Editing a nanobody against an acorn worm fatty acid-binding protein-like target

The starting design is a 116-residue nanobody set against the strands and loops of a 14 kDa fatty acid-binding protein-like protein from Saccoglossus kowalevskii. Every structure and binding effect here is computed, and none is measured.

Target: MSILQLMIGKWKHDRDSDDDDLIEVLMQGMGLPLAVARITACSSPVINISQNGDVYCIQFDIEKQSFVATFKIGQPFDEMTNPMGKKRKSLTYIDDEGRLVMKAVDPKDTFISIWNVQGDELTTTLVDDDEKAVRYYHRV

Starting nanobody: EVQLVESGGGQVETGGSLRLSCQASGSLNTLALVAWFRQRPGKEREFVATIYRPTGSLTYGSSVKGRFTISRDNAKSTVYLQMNSLKPEDTAVYYCYAIKGLSDSWGQGTQVTVSS

In silico complex, binder last:
């Protein structure tokens, strides 16, 4: 079963590897406005992952806002379509460990997120330059 | 880190053809993805074409689809961009791009100039 099939479904934030300050910094690296980055770091967002054919949709629900990434594997896409968020051109691919990598395609943008599922736990590893943290989600 | 060296750029007339090459420092089979991007004067880098290795999928930007073809030669560790029916708006610096593991690499770029 591919990582993409295992990711399909709804996920609720459970815990983080690090404190809210580091998570906030990484959310700003992800392109969220400062206030949204802080709210995201201090809250328990819901992720809804769906598929239609070869098109995947990842939706983050944070308070009363939604952020959506719609993509095909290996094809560049615009990641943040919310008008208050940073627009980033990104790529997704499966790494040698079978994880989904979402990576910025701008030489000045070092943001990477790595998505993995084990059982009923989804992890998102956020990396920007030398900063790294993991967010943990459970299936709902 | 993968080193990427582009070649084959130059000047060509509208309607002409040109083939760009991108030689990688290691086997292409170690790369998750190889792509071409371009930067037109005064614009940001834009996507041109990709090869996604796990599936062999080829993807093209809308402005070049049907005119450009991406391909590879594993024995030479080289990826190509065949550019046909060139237009003045294709004038740009063309960059090779590759992903290995979690790292990406960019080539130095090669200039393509399409004259009217």

Numbering is sequential along each chain, not by an antibody scheme. The binder's CDR2 lies along the target's I73–P76 loop, while CDR1 touches target G74, L91 and Y93. CDR3 meets target Y93, V101 and I114, and its D104 forms a salt bridge with target K103. Framework residues F37, F47 and W106 cover target P76, V105 and P107. Each round edits the running best, initially this design.

1. Does T50H/L102I bring about stronger predicted binding than the start? Result: No, it weakens greatly. In CDR2, T50 hydrogen-bonds to the backbone of target G74, and in CDR3, L102 rests on target V101 and I114. The variant has no reliable modelled placement, so neither edit can be singled out.

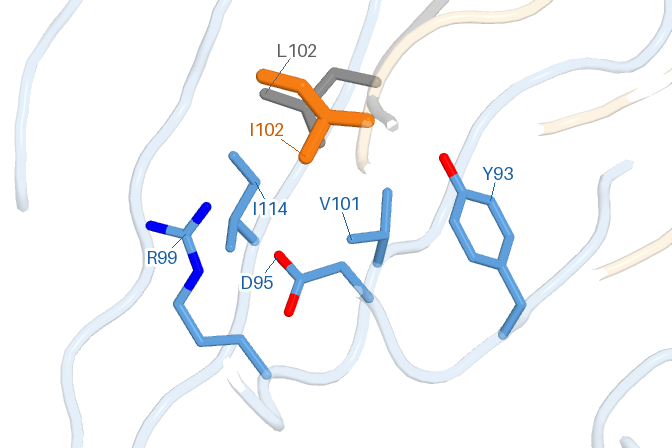
L102I near target Y93, V101 and I114, with the old side chain gray, the new one orange and target residues blue. Here and below, any dashes link polar atoms that lie close in one sampled model; the text goes by what most predictions agree on, which may be fewer bonds.

2. Is it true that L33F/I99L would leave predicted binding unaffected? Result: No, it would drop. In CDR1, F33 keeps leucine's contacts with target G74 and L91 and adds P76. In CDR3, L99 stays on target Y93 and adds K103. These extra contacts do not explain the loss.

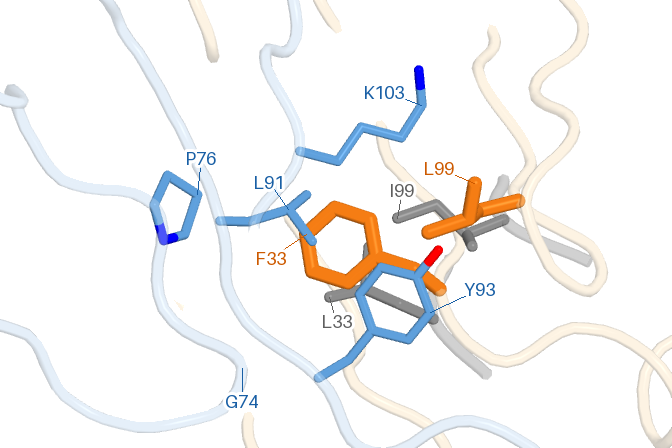
L33F/I99L with target G74, P76, L91, Y93 and K103.

3. Would Y97M/D104V impair predicted recognition of the target? Result: Yes, severely. CDR3's Y97 grazes target L91 and K103–V105, whereas methionine grazes only L91. V104 still touches target K103 but has no charge for a salt bridge. Either edit could be responsible.

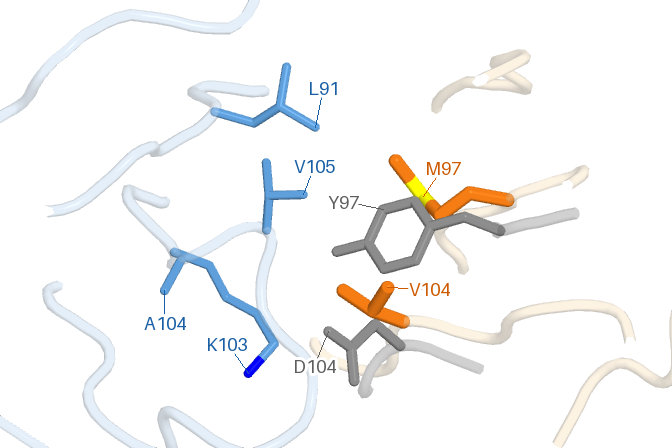
Y97M/D104V with target L91, K103, A104 and V105.

4. Does L58T/D104T strengthen predicted binding? Result: Yes, and it becomes the running best. Position 58 in CDR2 makes no lasting contact with either side chain. T104 gives up the salt bridge to target K103 and settles against P107. Binder F37, F47 and T50 gain contacts along target G74–P76, while L33 and Y52 lose some, suggesting a small shift in seating.

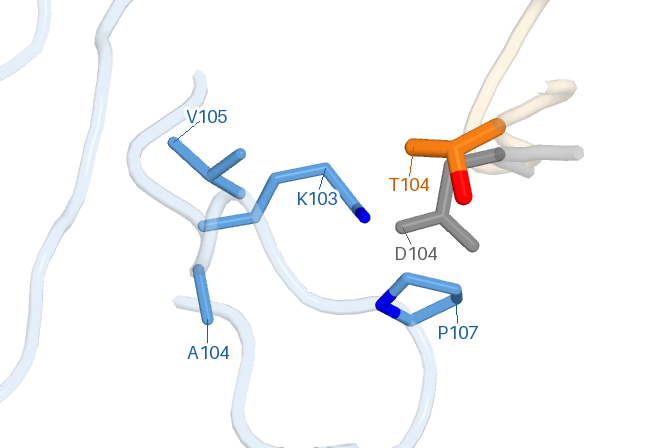
D104T with target K103, A104, V105 and P107.

5. Would S103V/T104D leave predicted binding unaffected? Result: No, it would fall sharply. Binder position 103 in CDR3 stays clear of the target. D104 regains the salt bridge to target K103 but leaves P107, and binder Y97 loses its packing and hydrogen bond with target V105. The charge pair may not be worth that trade.

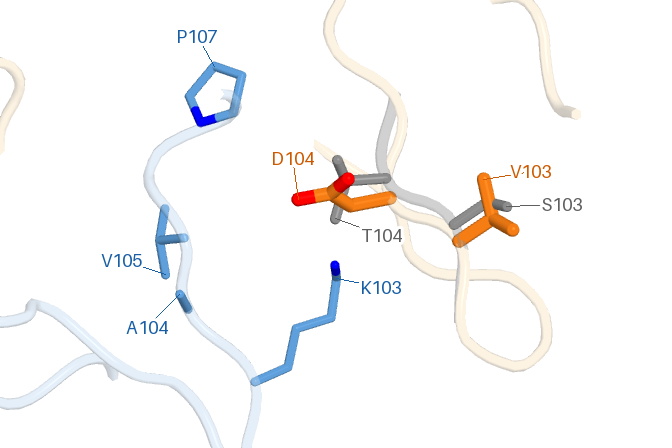
S103V/T104D with target K103, A104, V105 and P107.

6. Would Y52P impair predicted recognition? Result: No, recognition improves, and the edit is carried forward. The CDR2 tyrosine rests on target I73, whereas proline only brushes I73 and G74. Contacts do not explain the gain, though shedding a bulky ring or stiffening the loop might help.

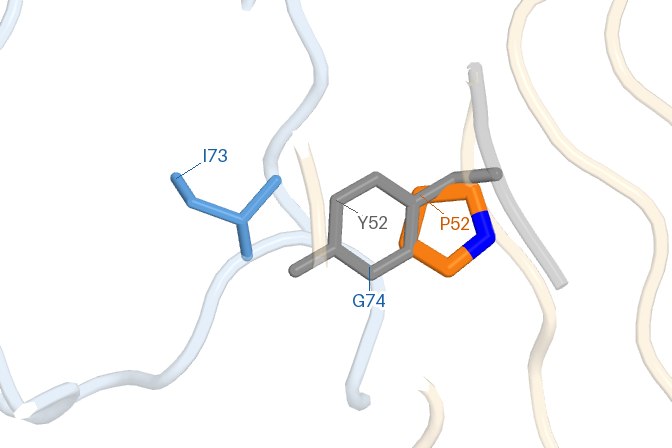
Y52P with target I73 and G74.

7. Does G101N/L102A bring about stronger predicted binding? Result: No, it weakens. In CDR3, G101 hydrogen-bonds through its backbone to target Y93, while N101 loses that bond and merely skims target D96. Alanine gives up leucine's packing on target I112. Either loss could loosen the loop's hold.

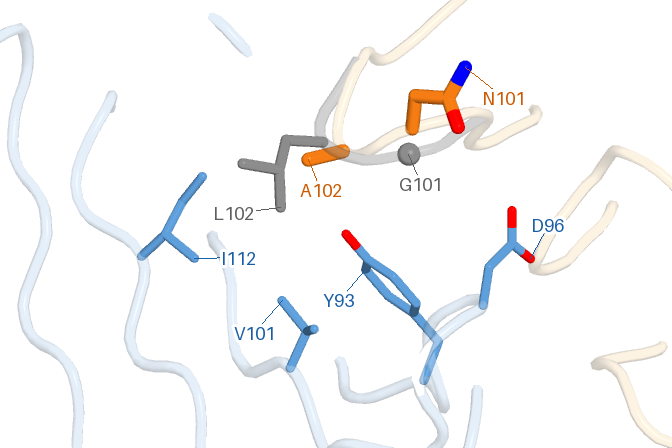
G101N/L102A with target Y93, D96, V101 and I112.

8. Is it true that R53I/T104D would leave predicted binding unchanged? Result: No, it would drop steeply. Isoleucine removes the salt bridge that CDR2's R53 makes with target D96. D104 trades threonine's hydrogen bond to target K103 and contact with P107 for a salt bridge to K103, and binder Y97 again releases target V105. The two effects cannot be separated here.

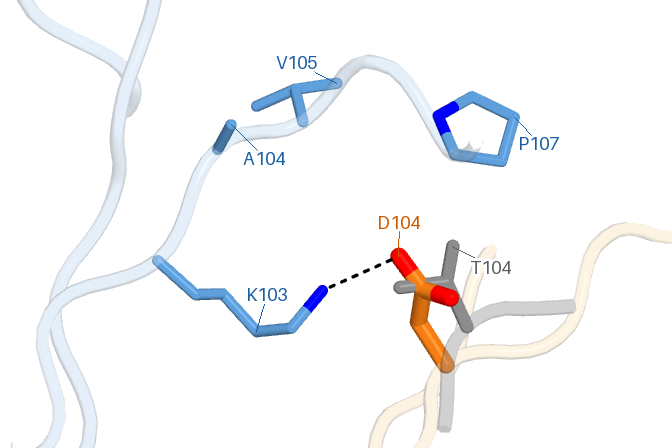
T104D with target K103, A104, V105 and P107.

9. Would Y97L impair predicted recognition? Result: Yes, greatly. The tyrosine lies against target L91 and V105 and hydrogen-bonds to the V105 backbone. Leucine, shorter and without a hydroxyl, hardly reaches V105. Hydrophobic character alone appears insufficient here.

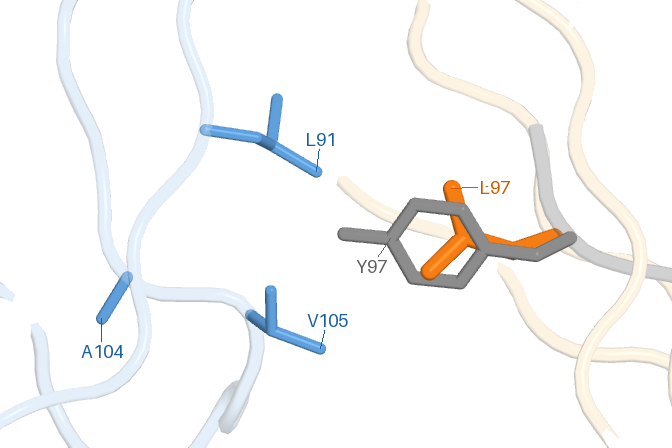
Y97L with target L91, A104 and V105.

10. Does S103G strengthen predicted binding? Result: No, it roughly matches the running best, which stays in place. Neither serine nor glycine at this CDR3 position holds a target contact, which may be why the swap matters little.

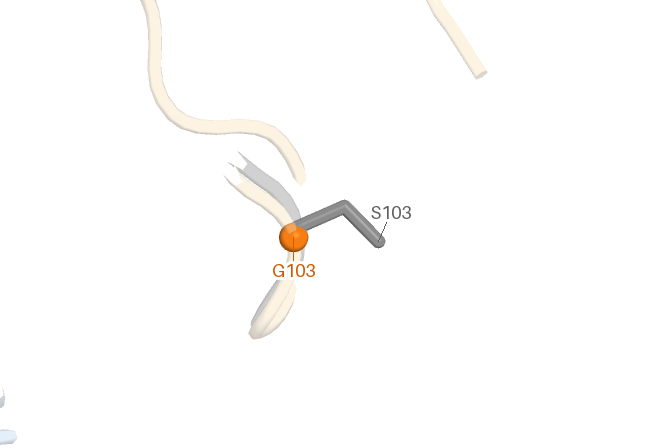
S103G, with no target residue near enough to be drawn.

11. Would T104D leave predicted binding unaffected? Result: No, it would fall a long way. Aspartate again pairs with target K103 and abandons P107. Binder Y97 lets go of target V105, and I99 of target L91. This lone edit could account for the losses in rounds 5 and 8, and it suggests that D104T drives the gain in round 4. Threonine seems to allow a seating that keeps Y97 engaged.

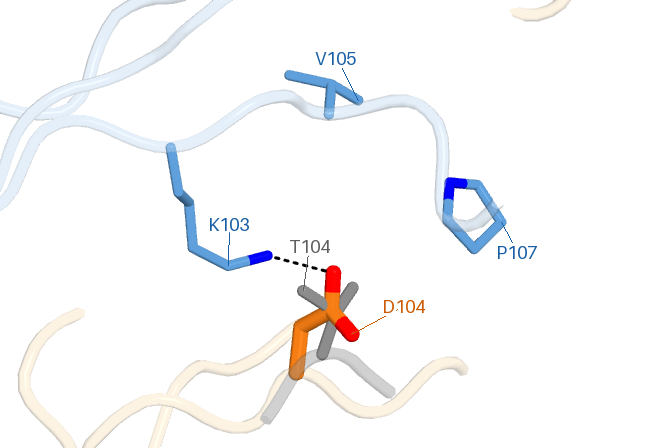
T104D with target K103, V105 and P107.

12. Would N29D/P52L impair predicted recognition? Result: No, it improves, and both edits join the running best. Position 29 in CDR1 has no persistent contact before or after. L52 nestles against target I73 and G74, which proline only brushes, and binder L102 regains target V101. Better nonpolar packing is a plausible cause, though N29D may contribute.

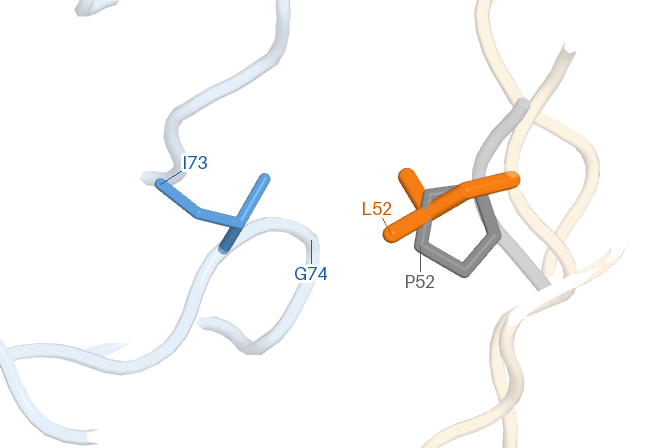
P52L with target I73 and G74.

13. Does T59A/G101L bring about stronger predicted binding? Result: No, it weakens. In CDR2, A59 still touches target Q75 but lacks threonine's hydroxyl to hydrogen-bond with it, and binder T50 loses its bond to target G74. L101 keeps the backbone bond to target Y93. The lost CDR2 bonds may be the cause, but neither edit is tested alone.

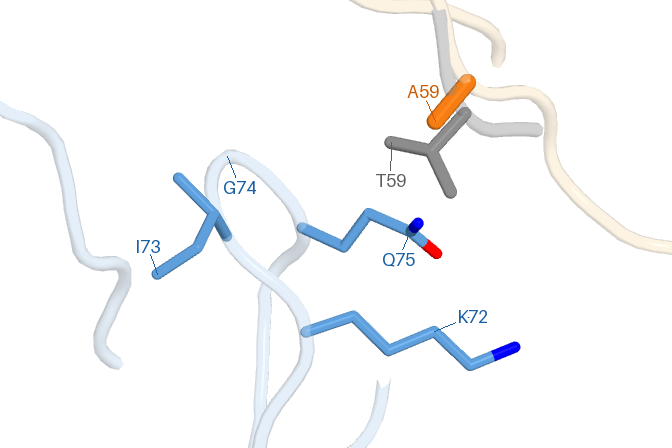
T59A with target K72, I73, G74 and Q75.

14. Is it true that L33N would leave predicted binding unaffected? Result: No, it would drop sharply. Leucine now sits against target Y93, whereas polar asparagine only skims G74 and L91. The binder's T50 and T59 also lose their hydrogen bonds to target G74 and Q75, so L33 may help position CDR2.

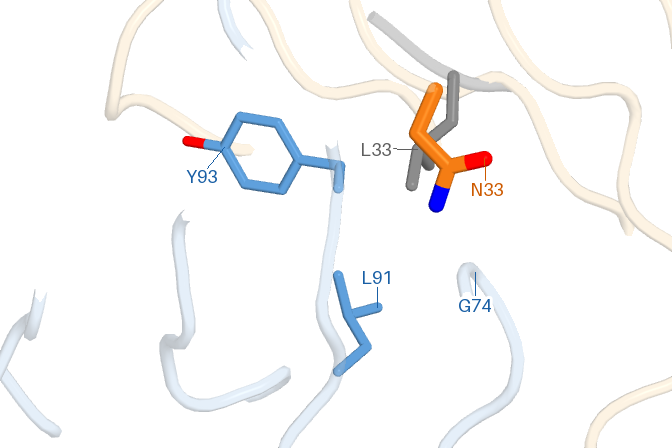
L33N with target G74, L91 and Y93.

15. Would Y97N/G101A impair predicted recognition? Result: Yes, severely. N97 retains none of tyrosine's contacts with target L91 and V105, and binder I99, T104 and W106 each lose packing too. A101 preserves the backbone bond to target Y93. Given round 9, losing the tyrosine is the likelier cause.

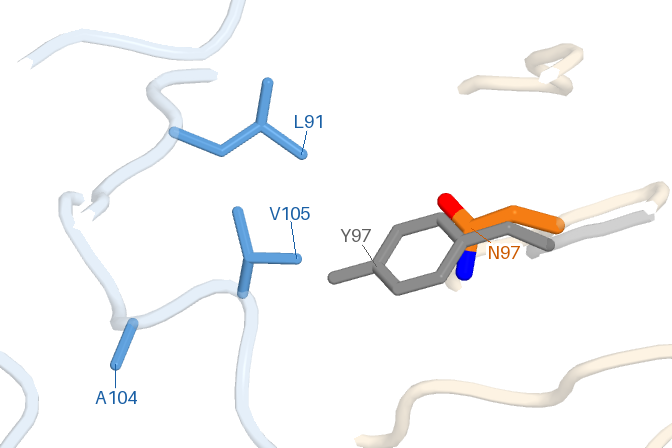
Y97N with target L91, A104 and V105.

16. Does Y97T strengthen predicted binding? Result: No, it weakens greatly. Threonine has a hydroxyl but makes no stable contact with target L91 or V105, and binder T104 slips off target P107. The site seems to need tyrosine's reach and ring along with its hydroxyl.

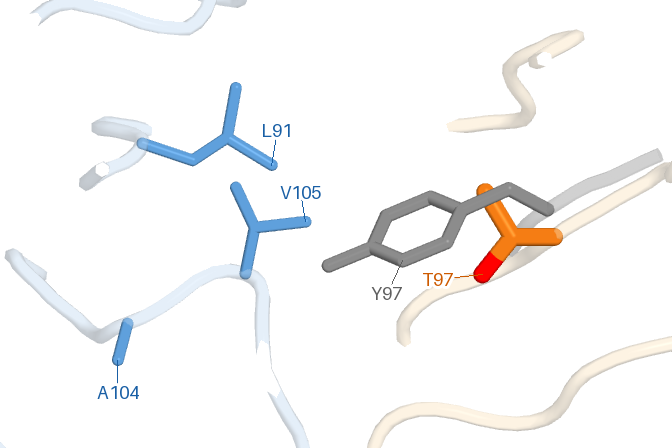
Y97T with target L91, A104 and V105.

The overall best comes from round 12 and differs from the start by N29D/Y52L/L58T/D104T. It is predicted to bind far better than the start, with a confidently modelled interface.

Final nanobody: EVQLVESGGGQVETGGSLRLSCQASGSLDTLALVAWFRQRPGKEREFVATILRPTGSTTYGSSVKGRFTISRDNAKSTVYLQMNSLKPEDTAVYYCYAIKGLSTSWGQGTQVTVSS

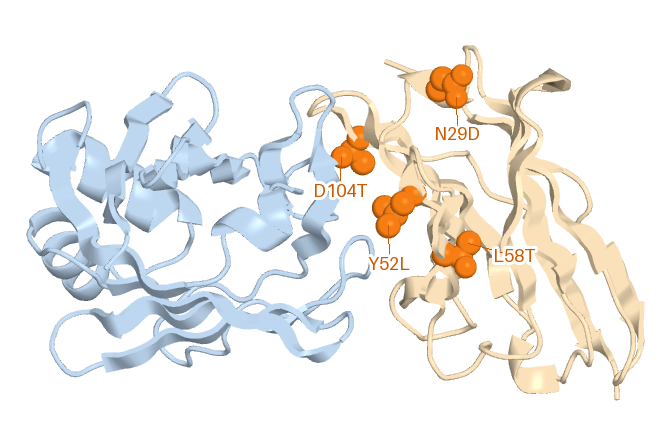
The whole final complex, with the target pale blue, the binder pale orange and the side chains that differ from the start as orange spheres.

What does this target want from a binder? The predictions most clearly favor tyrosine at binder position 97, spanning target L91 and V105; threonine at 104, meeting target K103 and P107; and leucine at 33, against target Y93. At 52 they favor a nonpolar residue smaller than tyrosine beside target I73 and G74.

With less certainty, because the edits come in pairs, they favor keeping the binder's hydrogen-bonding T50 and T59, R53 opposite target D96, glycine at 101, and aliphatic I99 and L102 on the target's strands. Framework F37, F47 and W106 provide aromatic packing but are untested. The predictions argue against smaller side chains at 97, asparagine at 33, and aspartate at 104, despite its salt bridge.